Q: The target is an EF-hand domain-containing protein from the fungus Trametes, possibly just one domain of it. Its sequence is: MSFYLKHRNFKVMASIFKISTGDRHSIRWEDFVHTMSALGFRYSTNKGSQRTFKPRRSELKPNFRCHEERQLDAYRQDVIAPKLTAHFGWTASSFKLKQ

The starting binder is an antibody Fv: VH: QVQLPESGPRLVKPSETLSLTCSVSGESISSIHATNTWIRQHPGKGLEWIGNIYFGGDADYSPSLKTRLTISIDTSKNQFYLRLNSATAADTAVYYCARTGNQYNKDTGTDEYSAVWGQGTTVTVSS VL: DIVMTQSPLSLPVTPGEPASISCRSSQSLVDSDGIIELDWYLQKPGQSPQLLIYLASNRYSGVPDRFSGSGSGTYFTLKISRVEAEDVGVYYCMQEQFDPYTFGQGTKVEIK

Where is the site?

A: It spans a helix bearing Glu30, Val33 and Ser37, a strand running from Arg42 to Lys47, and nearby strands and loops carrying the basic residues Lys54, Arg56, Arg57 and Arg65. All structures and binding outcomes here are computed, not measured.

Binder residues take H: for the heavy chain or L: for the light chain, while target residues have no prefix. Numbering is sequential along each chain. Each variant is made from the incumbent, the best design so far, and its substitutions are kept only if it ranks higher.

Q: What happens with H:H33T and H:K106P together?

A: The variant is predicted to bind worse. H:His33 in CDR-H1 only brushes Thr45, Arg51 and Glu68, and H:Lys106 in CDR-H3 has no consistent partner. The variant cannot be placed reliably on the target, which such sparse contacts do not explain.

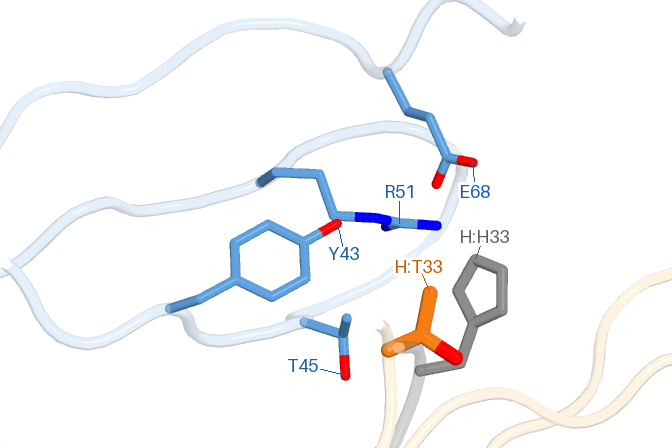
H:H33T overlaid on the incumbent's pose, with the old side chain gray, the new one orange, and target Tyr43, Thr45, Arg51 and Glu68 blue. Dashes in these pictures mark polar contacts in a single prediction; the discussion ignores those that don't recur across predictions.

Q: What about H:G101K in CDR-H3?

A: Predicted binding is reduced. The glycine grazes Thr45, and with lysine the binding geometry becomes uncertain. A long, positive side chain may be hard to fit where there was none, especially facing a basic surface.

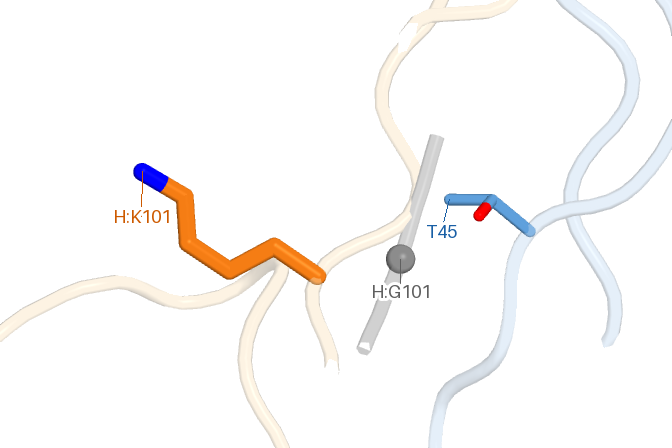
H:G101K beside target Thr45.

Q: How does H:D111W fare with L:Q97D?

A: It ranks lower. H:Asp111 in CDR-H3 lies against Lys47 and hydrogen-bonds to the Gly48 backbone, while L:Gln97 in CDR-L3 skims Arg42, Lys54 and Asn63. No dependable complex emerges afterward. Bulky tryptophan may suit that polar spot poorly, but either substitution could be responsible.

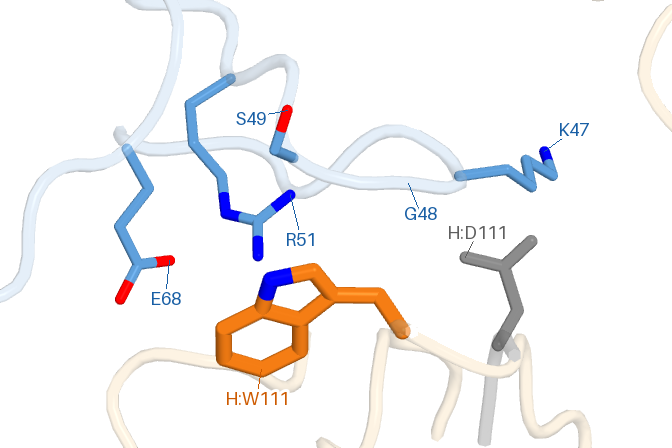
H:D111W with target Lys47, Gly48, Ser49, Arg51 and Glu68.

Q: And L:D33S in CDR-L1?

A: The modelled interaction gets weaker. L:Asp33 rests against Arg65 and forms a salt bridge with it, whereas the serine variant has no clear placement. Serine is shorter and uncharged, so the loss of that charge pairing is a likely cause.

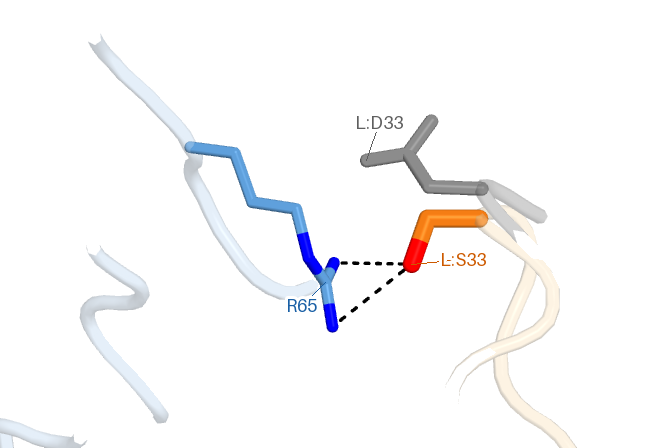
L:D33S beside target Arg65.

Q: What does H:G56N do in CDR-H2?

A: It is computed to be unfavorable. H:Gly56 makes only glancing contact with His34 on the helix, and the asparagine variant finds no convincing fit. The loop may depend on glycine's small size or backbone freedom.

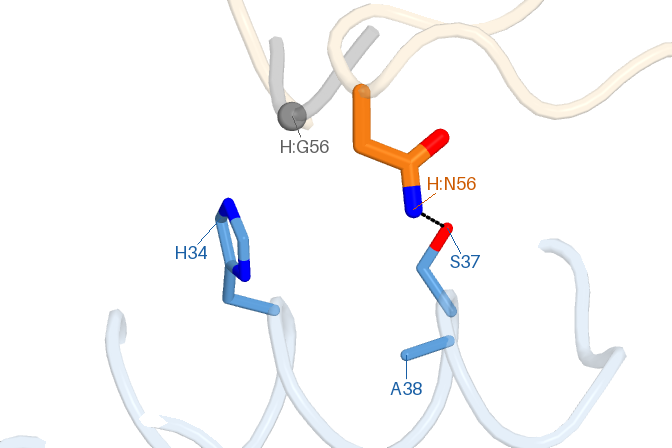
H:G56N near target His34, Ser37 and Ala38.

Q: How about H:N102T in CDR-H3?

A: This variant is predicted to bind worse. H:Asn102 sits against Thr45 and makes a backbone hydrogen bond to it, but with threonine the complex is poorly defined. Threonine branches close to the backbone and might shift the loop, though the contacts do not establish that.

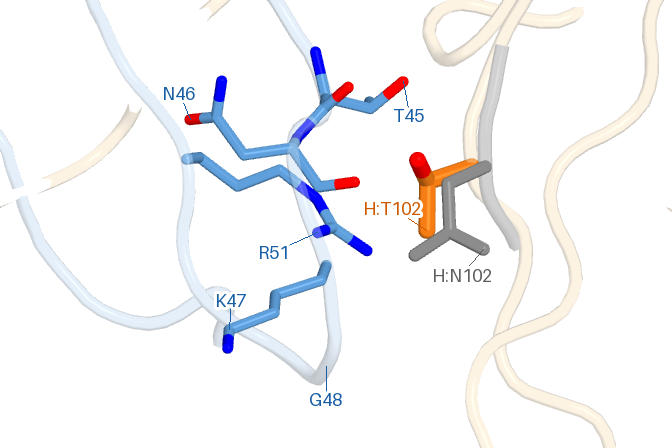
H:N102T overlaid on the incumbent's pose, with target Thr45, Asn46, Lys47, Gly48 and Arg51.

Q: What comes of combining H:I32D, H:Y104S and H:Y113E?

A: Predicted binding is reduced. H:Ile32 in CDR-H1 nestles against Glu30 and Tyr43. In CDR-H3, H:Tyr104 covers Gly48 and Ser49, while H:Tyr113 has no lasting contact. The variant's position is unresolved. Aspartate could repel Glu30, and serine offers far less packing surface than tyrosine, but these effects cannot be separated.

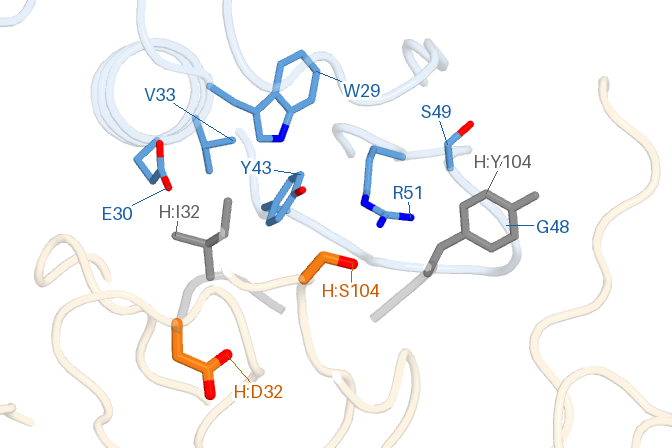
H:I32D and H:Y104S overlaid on the incumbent's pose, with target residues including Glu30, Tyr43, Gly48 and Ser49.

Q: And H:G56Y with H:Y104L and H:D111K?

A: The combination ranks lower, so the starting design remains the incumbent. The original residues reach His34 lightly, Gly48 and Ser49, and Lys47 and Gly48, respectively, and their replacements cannot be located with confidence. Putting a positive charge beside Lys47 is one plausible cost, and crowding the glycine position is another.

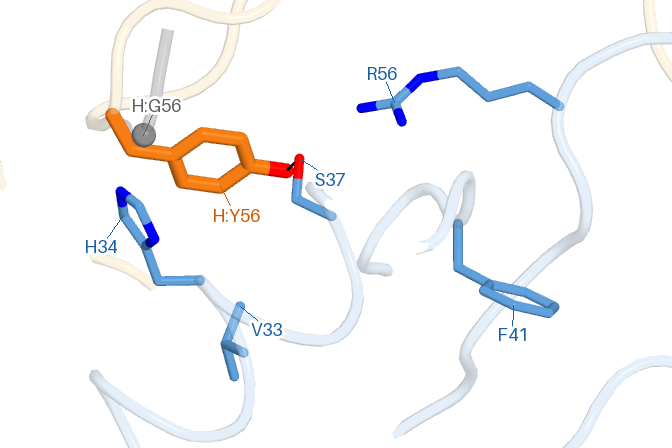
H:G56Y with target Val33, His34, Ser37, Phe41 and Arg56.

Q: What about L:F98L and L:Y101W, both in CDR-L3?

A: The modelled interaction gets stronger, and this variant becomes the incumbent. L:Phe98 has no stable partner, but L:Leu98 lies against Arg57. Conversely, L:Tyr101 touches and hydrogen-bonds to Arg42, while L:Trp101 makes no persistent contact. Elsewhere, L:Ser32 gains a hydrogen bond to the Asn63 backbone.

Leucine can fit along the hydrocarbon part of an arginine side chain, so the new contacts may outweigh those given up at Arg42. Neither substitution can be credited alone.

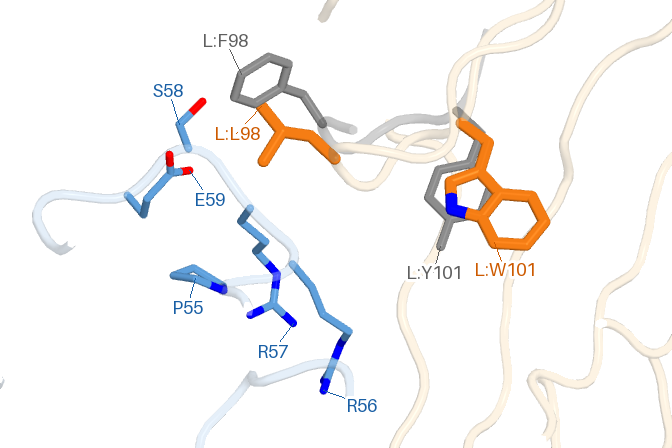
L:F98L and L:Y101W, with the old binder overlaid on the new pose, beside target Pro55 through Glu59.

Q: How does L:E96D in the same loop turn out?

A: It is predicted to bind far worse. L:Glu96 makes a backbone hydrogen bond to Arg42, and with aspartate no trustworthy arrangement appears. The charge is the same and the side chain just one carbon shorter, which suggests that reach or local loop shape matters here.

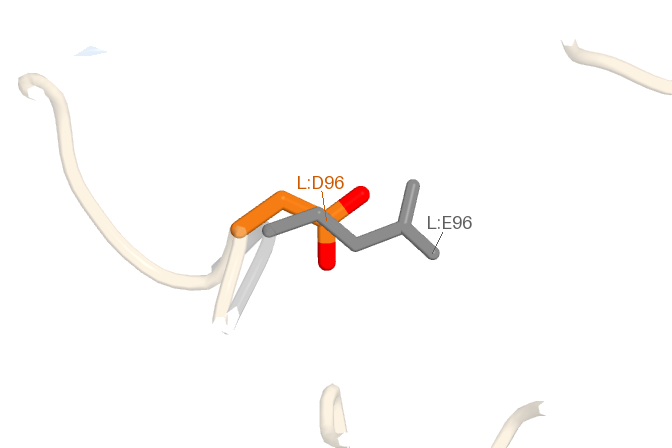
L:E96D overlaid on the incumbent's pose, with no target residue close enough to be drawn.

Q: What happens with H:Y104N plus L:Q97E?

A: Predicted binding is sharply reduced. In this incumbent, H:Tyr104 leans on Gly48, and L:Gln97 lightly meets Arg42, Lys54 and Pro55. The variant has no reliable orientation. Losing the aromatic ring may be the cost, and an extra acid near basic residues evidently does not guarantee a gain.

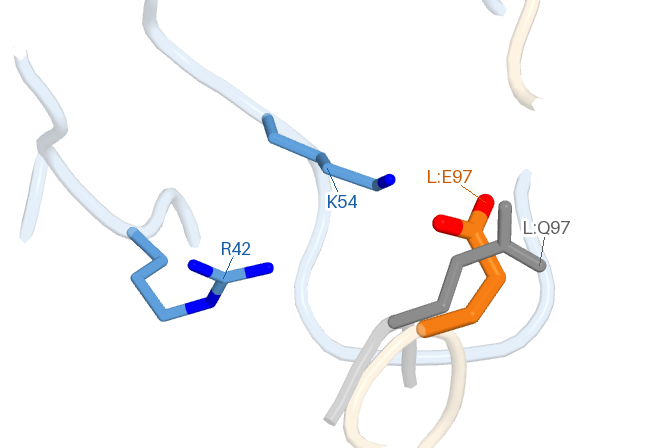
L:Q97E overlaid on the incumbent's pose, with target Arg42 and Lys54.

Q: And H:T35D, H:Q103S and H:D111Y?

A: Together they are computed to be strongly unfavorable. H:Thr35 in CDR-H1 grazes Arg42, H:Gln103 in CDR-H3 grazes Thr45, and H:Asp111 now only skims Thr45 through Lys47. The new complex is too uncertain to read, and these faint contacts do not account for so large a drop.

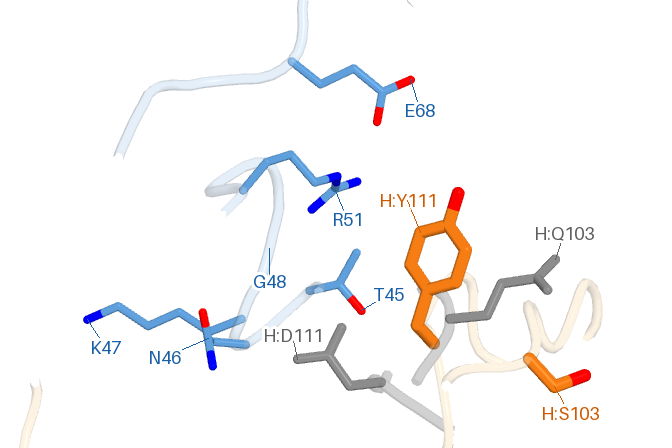
H:D111Y and H:Q103S overlaid on the incumbent's pose, with target Thr45 through Gly48, Arg51 and Glu68.

Q: What do H:D60H and L:D33E do as a pair?

A: The modelled interaction gets much weaker. H:Asp60 in CDR-H2 forms salt bridges with Arg56 and Arg57, while L:Asp33 pairs with Arg65 and hydrogen-bonds to Asn63. No credible binding mode remains. Histidine removes a negative charge, and glutamate keeps one but moves it outward, so either could upset an arginine pairing.

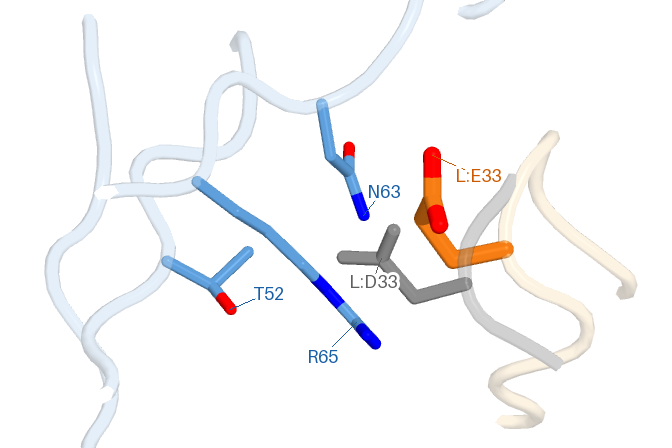
L:D33E with target Thr52, Asn63 and Arg65.

Q: How about H:I32L, H:Q103I and L:I35N?

A: Predicted binding is improved, and all three pass into the new incumbent. H:Ile32 contacts Val33 and Tyr43, whereas H:Leu32 contacts Glu30 and Tyr43. H:Ile103 gives up the glutamine's slight touch on Thr45, and position L:35 in CDR-L1 has no regular partner before or after. Meanwhile, L:Glu96 gains a salt bridge with Arg42.

Leucine stays hydrophobic but branches farther from the backbone, which may suit this patch between helix and strand. The other two substitutions could act indirectly through loop shape, so the gain belongs to the set.

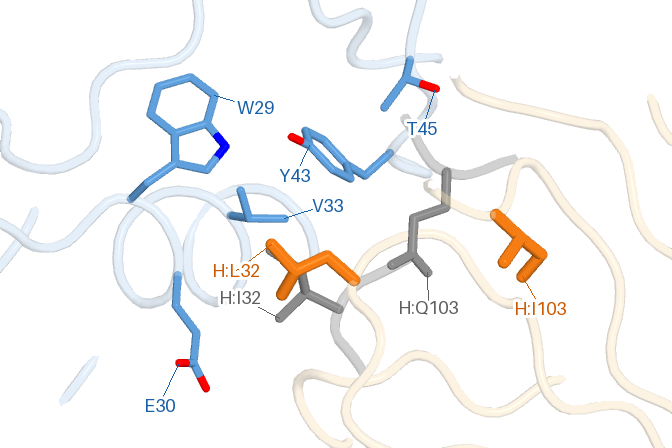
H:I32L and H:Q103I with target Trp29, Glu30, Val33, Tyr43 and Thr45.

Q: What follows from H:Y54W, H:G56M and L:Q97R?

A: The variant ranks lower. H:Tyr54 in CDR-H2 lies against Arg42 and Arg56, but tryptophan keeps only Arg56. H:Met56 settles against Arg8 and His34, where glycine merely brushes the helix. L:Arg97 retains a faint contact with Pro55 but not Lys54.

Elsewhere, H:Asp58 loses a salt bridge with Arg56, and L:Glu37 stops packing against Lys54. The methionine's added contact apparently fails to offset these losses around the basic residues.

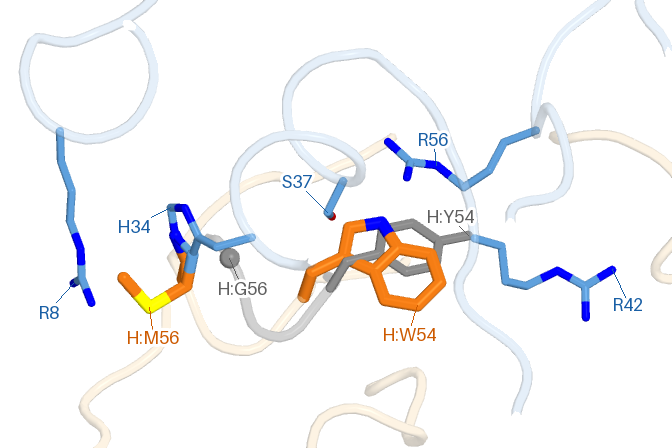
H:Y54W and H:G56M with target Arg8, His34, Ser37, Arg42 and Arg56.

Q: And L:D99E in CDR-L3?

A: It is predicted to bind better and becomes the incumbent. Both residues make a backbone-to-backbone hydrogen bond with Arg56, but the aspartate's salt bridge gives way to glutamate packing against that arginine. H:Tyr104 also gains contact with Asn46 and Lys47.

This substitution comes alone, so the gain is its own. The extra carbon may let the Fv settle differently, making the overall fit worth more than one salt bridge.

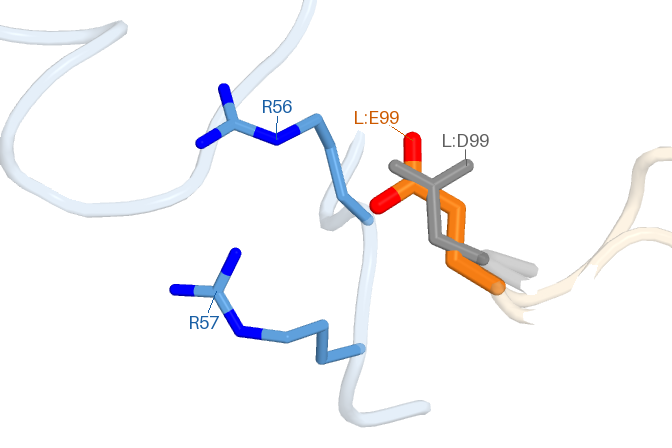
L:D99E beside target Arg56 and Arg57.

Q: What about H:N102P with L:Q97L?

A: Predicted binding is essentially unchanged, and the incumbent stays. H:Asn102 by now only skims Ser44 and Thr45, while proline rests on Ser44, and H:Asp111 gains a hydrogen bond to the Lys47 backbone. Against that, L:Gln97's hydrogen bond to Lys54 gives way to a leucine grazing Pro55, and L:Glu37 loses its packing against Lys54. The gains and losses may roughly cancel.

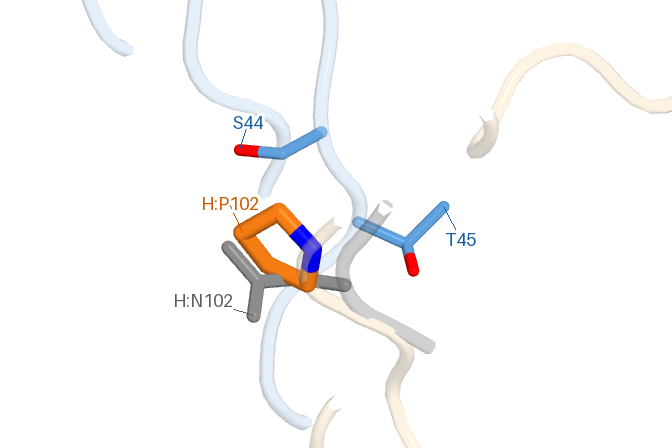
H:N102P beside target Ser44 and Thr45.

Q: Which design is best overall?

A: The incumbent carrying H:I32L, H:Q103I, L:I35N, L:F98L, L:D99E and L:Y101W. It is predicted to bind far better than the starting design, with a confidently modelled interface. Its sequence is: VH: QVQLPESGPRLVKPSETLSLTCSVSGESISSLHATNTWIRQHPGKGLEWIGNIYFGGDADYSPSLKTRLTISIDTSKNQFYLRLNSATAADTAVYYCARTGNIYNKDTGTDEYSAVWGQGTTVTVSS VL: DIVMTQSPLSLPVTPGEPASISCRSSQSLVDSDGNIELDWYLQKPGQSPQLLIYLASNRYSGVPDRFSGSGSGTYFTLKISRVEAEDVGVYYCMQEQLEPWTFGQGTKVEIK

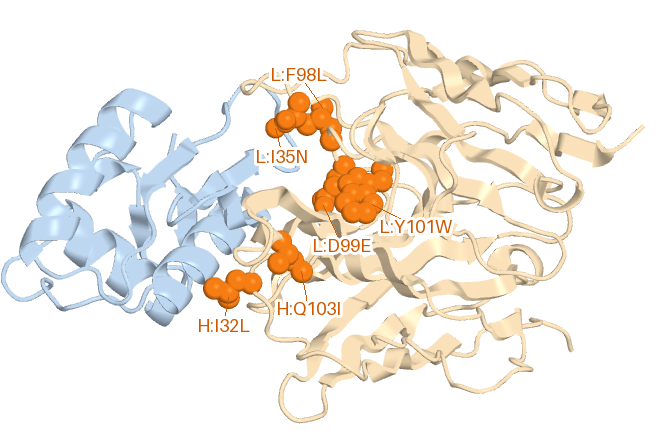
The whole final complex, with the target pale blue, the binder pale orange and side chains that differ from the start as orange spheres.

Q: What does this target want from a binder?

A: The predictions favor precisely placed acids facing its basic residues. H:Asp60 pairs with Arg56 and Arg57, L:Asp31 with Lys54, L:Asp33 with Arg65, L:Glu37 with Arg42 and Lys54, and L:Glu96 with Arg42. Length matters as well as charge, since glutamate ranks above aspartate at both L:96 and L:99.

Around these, the favored design has leucine at H:32 against Glu30, Val33 and Tyr43, and at L:98 against Arg57 and Ser58, though both arrive alongside other substitutions. Tyrosines at H:54 and H:104 cover Arg56 and the Asn46 to Lys47 stretch. Polar residues add hydrogen bonds, from H:Asp58 to Ser37, L:Ser32 to Asn63 and L:Gln97 to Lys54.

The predictions argue against removing the charge of L:Asp33, shortening L:Glu96, enlarging H:Gly56, or placing lysine at H:101 or threonine at H:102. Less directly, the combined substitutions caution against replacing H:Asp60, H:Tyr104 or H:Asp111, and against adding acids simply because the site is basic.